Mutations in a minibinder against the pilus assembly protein CpaE

The target is the bacterial pilus assembly protein CpaE, possibly a single domain of it: MLSVDLANQLHDAGLIWSPLAGDRFVVDRPGMTHDVFYLADMTVEVHEFVGGSVIGFNGVAEWALDSVALDDTVWLPREDQLRAVLGHDFVGLGKRGTEPDDVYAVVALVEGAPQTFTHRNAEEAYGLATLAVLAHRH

The starting binder is: SAADEMIEFLDGEYQKYANLAEVITENVLKRFRNGEISAEQAIDKLRKLRDFMRKVYGIYVEQLIIVLERAAQQ

Predicted starting complex, target first:
């Protein structure tokens, strides 16, 4: 999952969040930056433990997001959303190396020239590429 | 223990939403005091929050009961 640090950098670089169902966000308050919320009607999920299963819950409805104040939220875009932001600047995705040392490589046009961004996590690699592209679109 | 692991998970899930509820309440009251929303609008938002948190707390407590019932059978 995209790191909160990179999500903050994307926000500062001008990434705009238009909230949609299924989007992920954190509330930028002390003690809350590690808690990821999903914009969805609340549902239940089964979690398995050695001693049995328990029912957890997930989702925060749109009325709750409106009440938090969007200025206090940081969007955590998914891989497909980051690729959509790249748009025509997206060149390709590949893998380098072999398991367990393999990394993802996202290639994007930065000021018209291909550059490669690597990370063990594909979403983070897309985030790095998007950050570089956004920094030069202004 | 297995019970402790499940209780810690349930506590974390609940606390995540309790923290969110505090932020929502703070913001709603701030907007009311600043004149940004009416008393009626603030009441509507707090009623939605109340109903949401009743559900969250209900699930949390019911799961704690189930975990403790399992432990009592050991």
């Amino acid at each position: 999952m995209l790191s909160v640090d990179l999500a903050n950098q994307l926000h500062d670089a001008g990434l705009i969040w238009s909230p949609l169902a299924g989007d992920r966000f954190v509330v930028d308050r002390p003690g809350m930056t590690h808690d990821v919320f999903y914009l969805a009607d609340m549902t239940v999920e089964v979690h398995e433990f050695v001693g049995g299963s328990v029912i957890g819950f997930n989702g925060v409805a749109e009325w709750a997001l409106d009440s938090v104040a969007l200025d206090d939220t940081v969007w955590l875009p998914r891989e497909d959303q980051l690729r959509a932001v790249l748009g025509h600047d997206f060149v390709g995705l590949g893998k380098r190396g072999t398991e367990p040392d393999d990394v993802y490589a996202v290639v994007a046009l930065v000021e018209g020239a291909p550059q490669t961004f690597t990370h063990r996590n594909a979403e983070e690699a897309y985030g790095l590429a998007t950050l570089a592209v956004l920094a030069h679109r202004h | 223990s297995a019970a402790d692991e499940m209780i810690e998970f349930l506590d974390g899930e609940y606390q995540k939403y309790a923290n969110l509820a505090e932020v929502i309440t703070e913001n709603v009251l701030k907007r009311f005091r600043n004149g940004e929303i009416s008393a009626e609008q603030a009441i509507d938002k707090l009623r939605k929050l109340r109903d949401f948190m009743r559900k969250v707390y209900g699930i949390y407590v019911e799961q704690l009961i189930i975990v403790l019932e399992r432990a009592a059978q050991q």

All structures and outcomes here are computed predictions, not experimental measurements.

The first variant is K16F, in the binder's first helix. K16 rests against target D35 and F37 and hydrogen-bonds to the backbone of target V36. The K16F form is predicted to grip the target far less tightly than the parent, meaning the best design so far. No reliable bound structure emerges. Phenylalanine has neither the hydrogen-bond donor nor the positive charge that probably suits the neighborhood of D35.

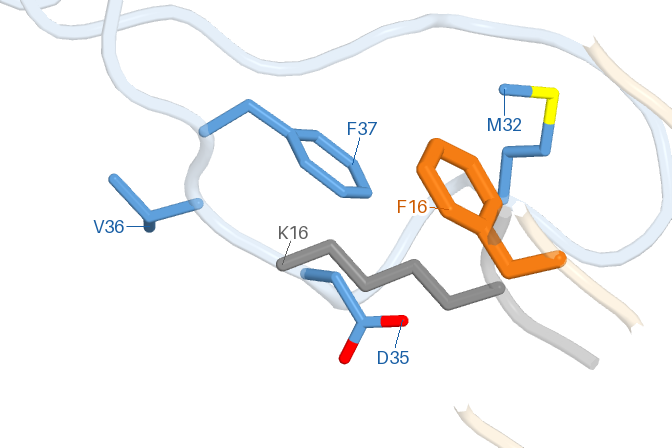
K16F beside target M32, D35, V36 and F37, with the old side chain gray, the new one orange and the target's residues blue. In every panel, a dashed line is a polar contact in that particular model; the text follows the consensus of the predictions, so the two can differ.

E22D shortens a first-helix glutamate that has no steady contact with the target. The predicted effect is a probable wash, and the parent stays. D22 makes no lasting contact either, and the charge is unchanged.

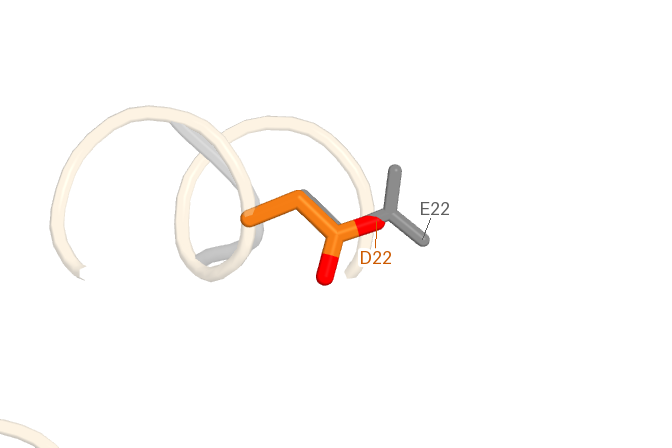
E22D, with no target residue near enough to draw.

L20P replaces a first-helix leucine that lies against target F37 and V60. This variant is expected to bind far more weakly than the parent. The model cannot place it with confidence. Proline likely distorts the helix as well as removing a hydrophobic contact.

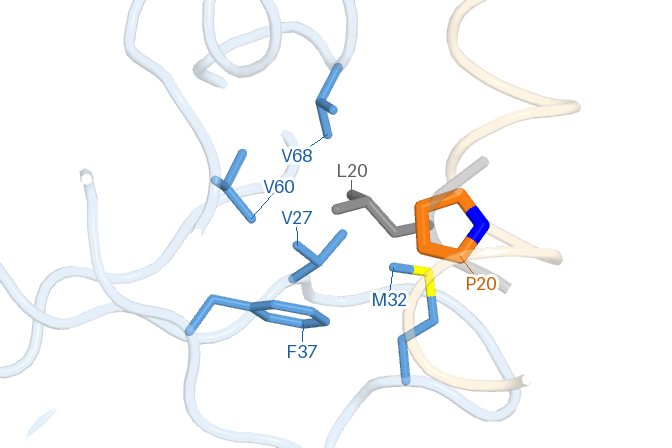
L20P with target V27, M32, F37, V60 and V68.

F9E+L10M+E13R alters the early first helix. Binder F9 touches target H47, F49 and V54, L10 touches V54, and E13 lies on target F57 and hydrogen-bonds to its backbone. As modelled, the combination likely disfavors complex formation, and its docking is uncertain. A charge in place of the F9 ring is a plausible cost, but the mutations cannot be separated.

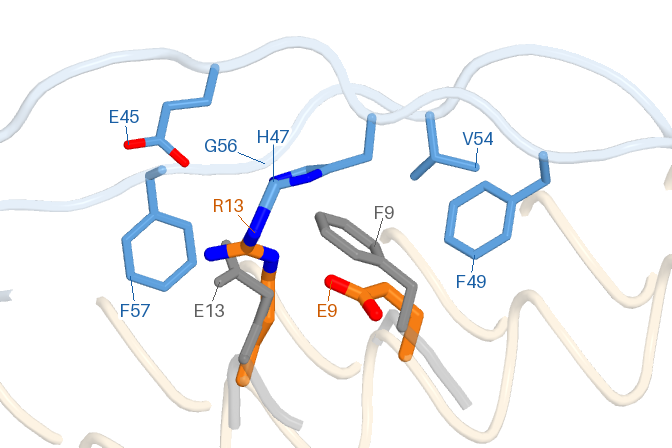
F9E and E13R near target H47, F49, V54 and F57.

L10D+L20Y+L49V changes the leucines that meet target V54, F37 and V60, and, from the second helix, W63. Predicted affinity falls. Y20 adds target F25, V27 and A64, and V49 keeps W63. However, D10 leaves V54, and binder M6 loses target F49, G51 and V54. The start of the helix may come loose when a charge meets this nonpolar patch.

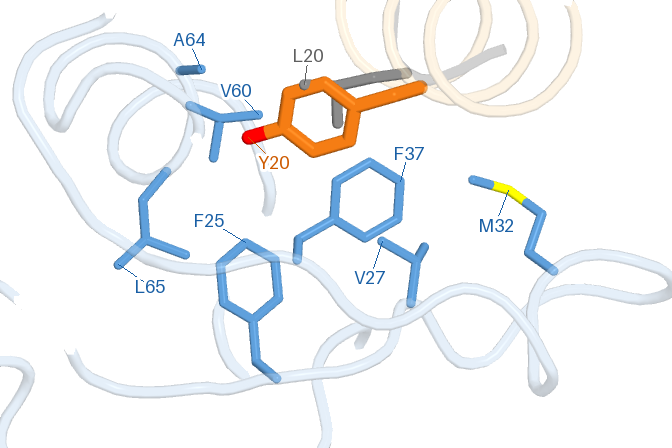
L20Y among target F25, V27, F37, V60 and A64.

Y17K+I59V changes a residue in each helix. Both touch target F57, and Y17 also meets F37 and hydrogen-bonds to the G59 backbone. This form is predicted to hold the target less tightly, and no dependable complex is modelled. Losing an aromatic ring and trimming the isoleucine may leave F57 poorly covered.

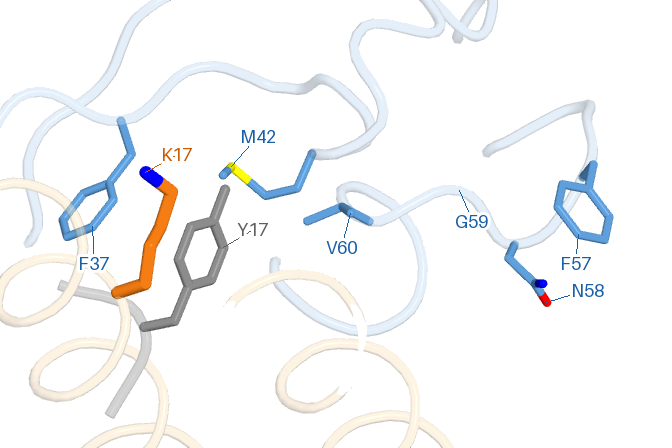
Y17K near target F37, F57 and G59.

I59M changes only the second-helix isoleucine on target F57. The prediction is a probable wash, so the parent is kept. M59 retains F57 and reaches target M42, which binder Y17 now also touches. Another hydrophobic side chain seems to serve equally well, and the extra contacts bring no clear gain.

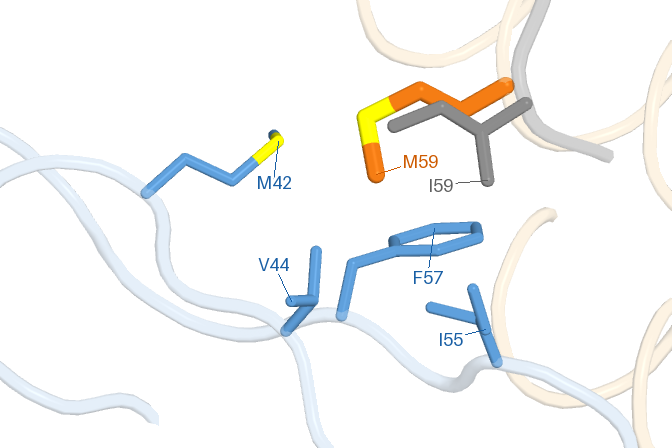
I59M with target M42, V44, I55 and F57.

Next is V23T+Q63K. Binder V23 sits against target V27, R29 and M32, while Q63, in the second helix, touches target I55 and hydrogen-bonds to its backbone. The variant is predicted to bind more weakly than the parent. T23 keeps only R29, now with a hydrogen bond, and K63 keeps the I55 bond and adds F57. Binder E13 loses its bond to F57, and V56 its contact there. Disturbance around F57 could be the cost, though neither mutation is isolated.

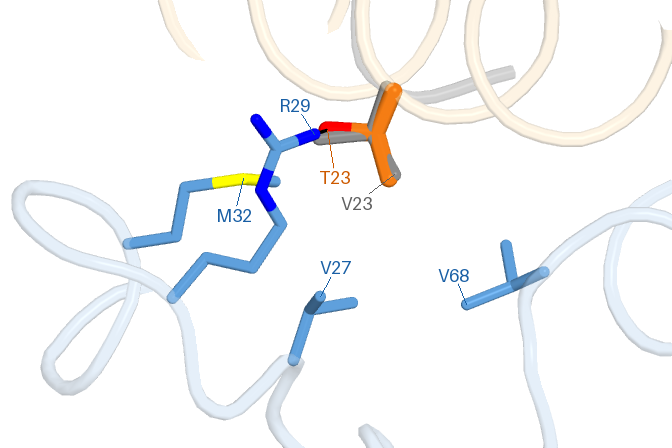
V23T near target V27, R29 and M32.

E13L replaces the glutamate that lies on target F57 and bonds to its backbone. It is predicted to favor complex formation, and it becomes the parent. L13 gives up the hydrogen bond but packs against target G56 and F57. A medium-sized nonpolar side chain probably suits this flat stretch of strand better than a carboxylate, which is costly to strip of water.

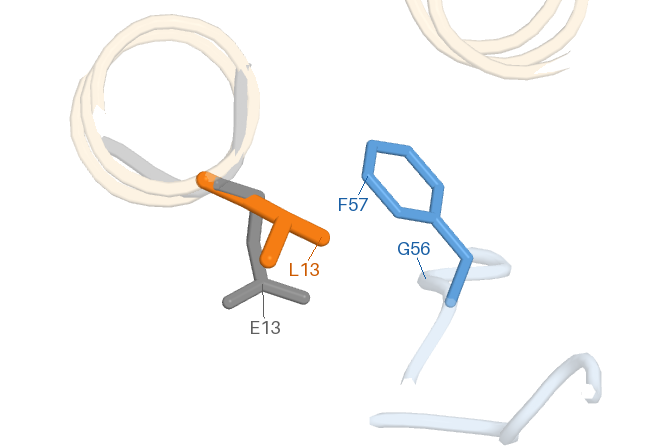
L13 in place of E13, beside target G56 and F57.

L13Y+I24Y replaces that leucine on target G56 and F57, along with a first-helix isoleucine touching target A64, S67 and V68. Predicted affinity drops steeply. Both tyrosines keep the old contacts, while Y13 bonds to the F57 backbone and Y24 adds target W63. The contacts do not explain the drop, though one or both rings may be too bulky.

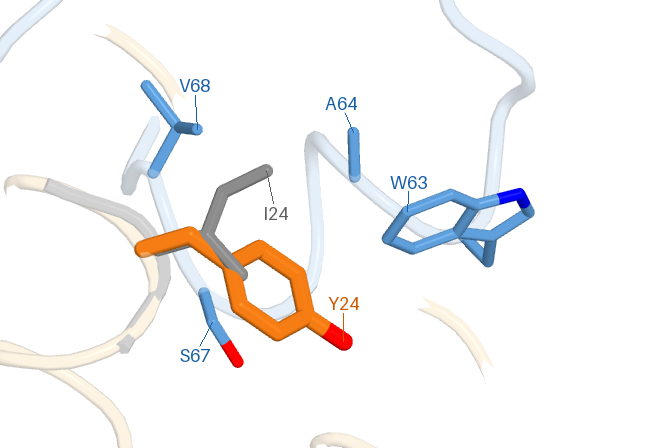
I24Y with target W63, A64, S67 and V68.

In A2Q+I24T+K48Y, binder A2 only grazes target G51, I24 meets A64, S67 and V68, and K48, in the second helix, lies on W63. This form is expected to grip less tightly. Q2 reaches target V50 and G51, and Y48 stays on W63. T24 trades A64 and V68 for W63, and binder Y17 loses target F37. A smaller, more polar residue at 24 may fill its site less well, but the other mutations could contribute.

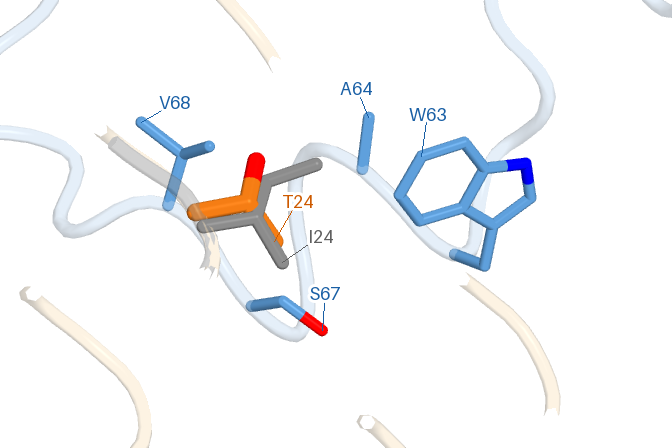
I24T with target W63, A64, S67 and V68.

A2L+N27F changes the alanine near target G51 and a first-helix asparagine that hydrogen-bonds to the target S67 backbone. The computed result is a probable wash, and neither mutation is kept. L2 meets target F49 and G51, and F27 lies across S67, V68 and A69. The added packing may merely offset the lost hydrogen bond.

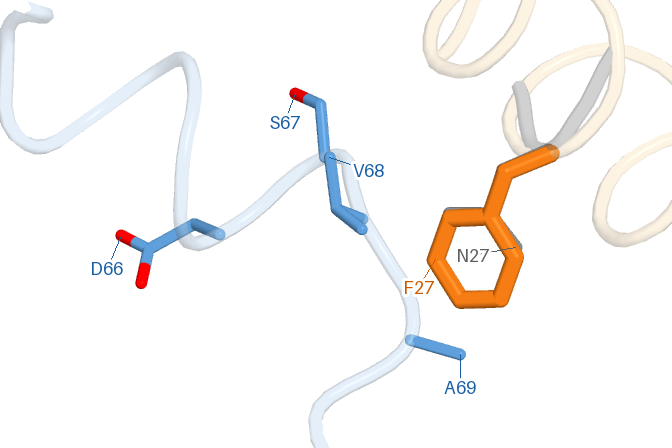
N27F beside target D66, S67, V68 and A69.

V23A+R47E shrinks the valine on target V27, R29 and M32 and reverses the charge of a second-helix arginine with no steady target contact. The variant is expected to bind more strongly than the parent, which it replaces. A23 touches only R29, E47 makes no lasting contact, and binder K45 gains a hydrogen bond to target S67. Alanine may stabilize the helix or let it sit closer, but the contacts do not settle which mutation helps.

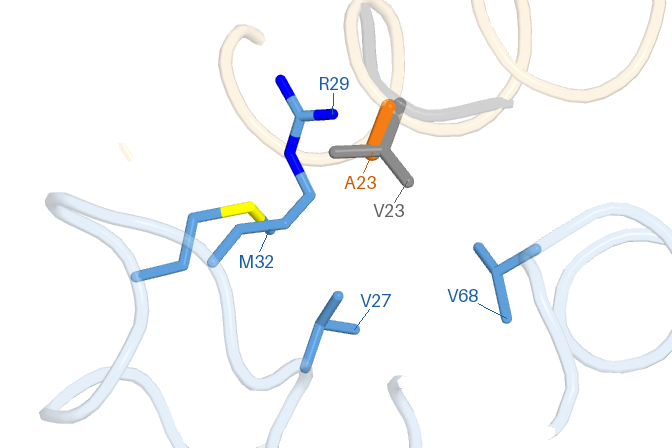
V23A with target V27, R29, M32 and V68.

N19R+E22D+R31K follows. Binder N19, in the first helix, touches target M32, E22 has no steady partner, and R31 just brushes target D66. As modelled, the set likely favors complex formation, and all of it is carried forward. R19 keeps M32, hydrogen-bonds to the target G31 backbone and forms a salt bridge with D35. D22 only skims target R29, and K31 has no stable contact. The long, positive arginine is the likeliest contributor, since E22D was neutral earlier, but it is never tried alone.

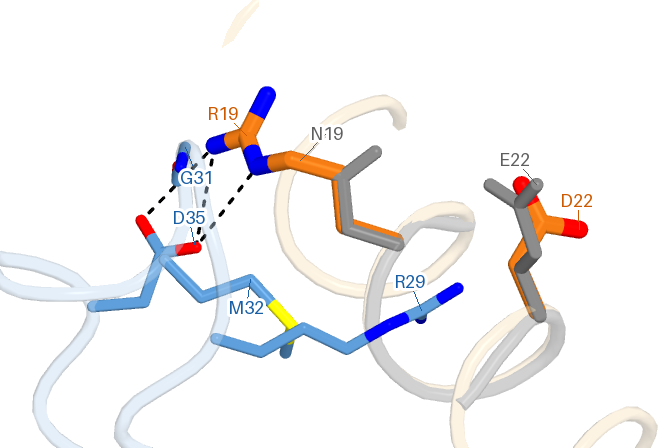
N19R and E22D near target R29, G31, M32 and D35.

Q63N shortens the glutamine that touches target I55 and bonds to its backbone. Predicted affinity falls sharply. N63 keeps both interactions and adds target V54, so the contacts do not account for the loss. The shorter side chain may reach the strand only with strain, and asparagine is less suited to a helix.

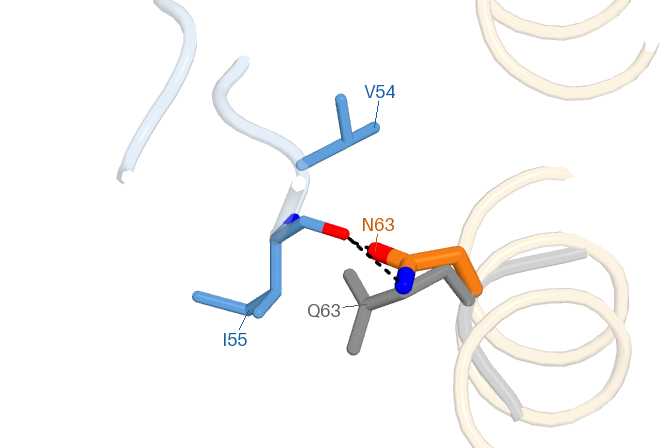
Q63N beside target V54 and I55.

L13N+Y17Q replaces the leucine on target G56 and F57 and the tyrosine that meets F37, F57 and the G59 backbone. This form is predicted to grip far less tightly, with no trustworthy bound structure. Polar amides probably cover the target's aromatic rings poorly, although the share of each mutation is unknown.

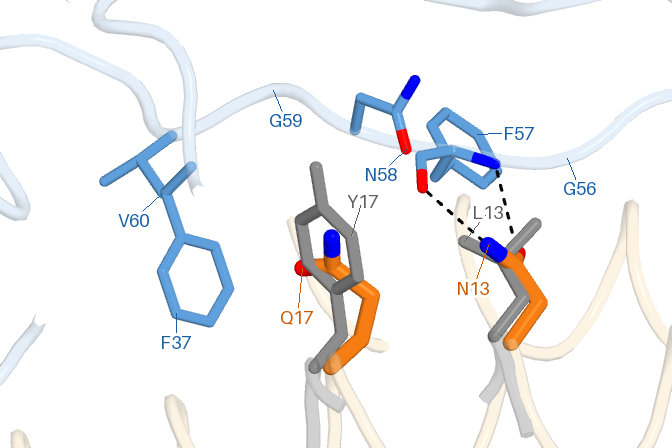
L13N and Y17Q near target F37, G56, F57 and G59.

F9W+K16V enlarges the ring on target H47, F49 and V54 and replaces the lysine beside target D35, V36 and F37. The predicted effect is a probable impairment. W9 keeps its contacts and adds target G56. V16 still touches D35 and F37 but cannot bond to V36 as lysine does, and binder Y17 loses F37. As with K16F, losing the lysine's amino group is a plausible cause, though W9 may share in it.

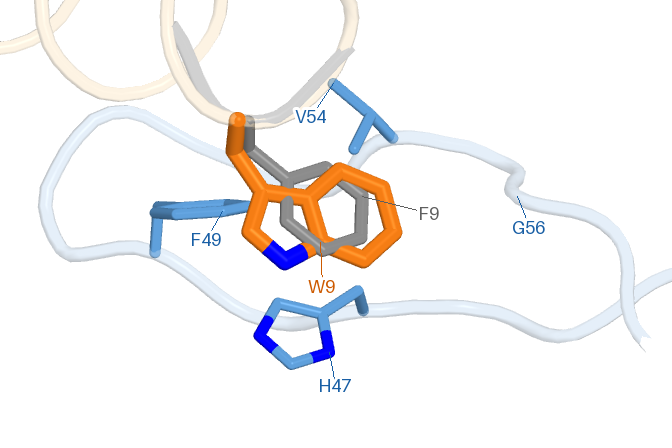
F9W with target H47, F49, V54 and G56.

V28S+K48I changes a first-helix valine that grazes target S67 and the lysine on target W63. The variant is predicted to bind more weakly than the parent. Both new residues keep those contacts, but binder K45 loses its hydrogen bond to S67. That loss may matter, as may removing a positive charge near target D66. Neither mutation is isolated.

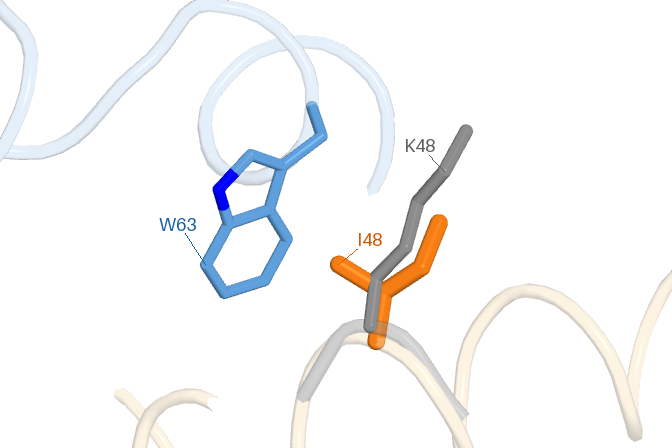
K48I beside target W63.

The best design carries E13L+N19R+E22D+V23A+R31K+R47E. It has a confidently modelled interface and is predicted to bind far better than the start: SAADEMIEFLDGLYQKYARLADAITENVLKKFRNGEISAEQAIDKLEKLRDFMRKVYGIYVEQLIIVLERAAQQ

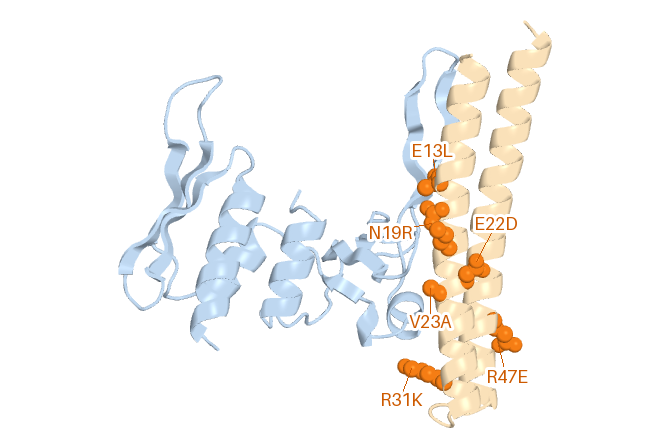
The final complex, with the target pale blue, the binder pale orange and the side chains that differ from the start as orange spheres.

The predictions favor a largely nonpolar binder face over the target's exposed strands. Binder M6, F9 and L10 cover the patch around target F49 and V54. L13, Y17 and L20 continue across G56, F57, F37 and V60, with V56 and I59 meeting F57 from the second helix. Leucine at 13 is the one gain shown by a lone mutation, and methionine is tolerated at 59. Binder I24 meets target A64 and S67, while K48, L49 and F52 lie against target W63. Alanine suffices at 23.

Around this core, the predictions favor long polar side chains: binder K16 and R19 by target D35 and the nearby backbone, E26 opposite target R29, and Q63 reaching the target I55 backbone. They argue most directly against proline at 20, phenylalanine at 16 and asparagine at 63. On the less certain evidence of combined mutations, they also disfavor polar replacements at 9, 10, 17 and 24, tyrosines at 13 and 24 together, and loss of the lysine at 48. Added contacts alone are a poor guide to predicted binding on this target.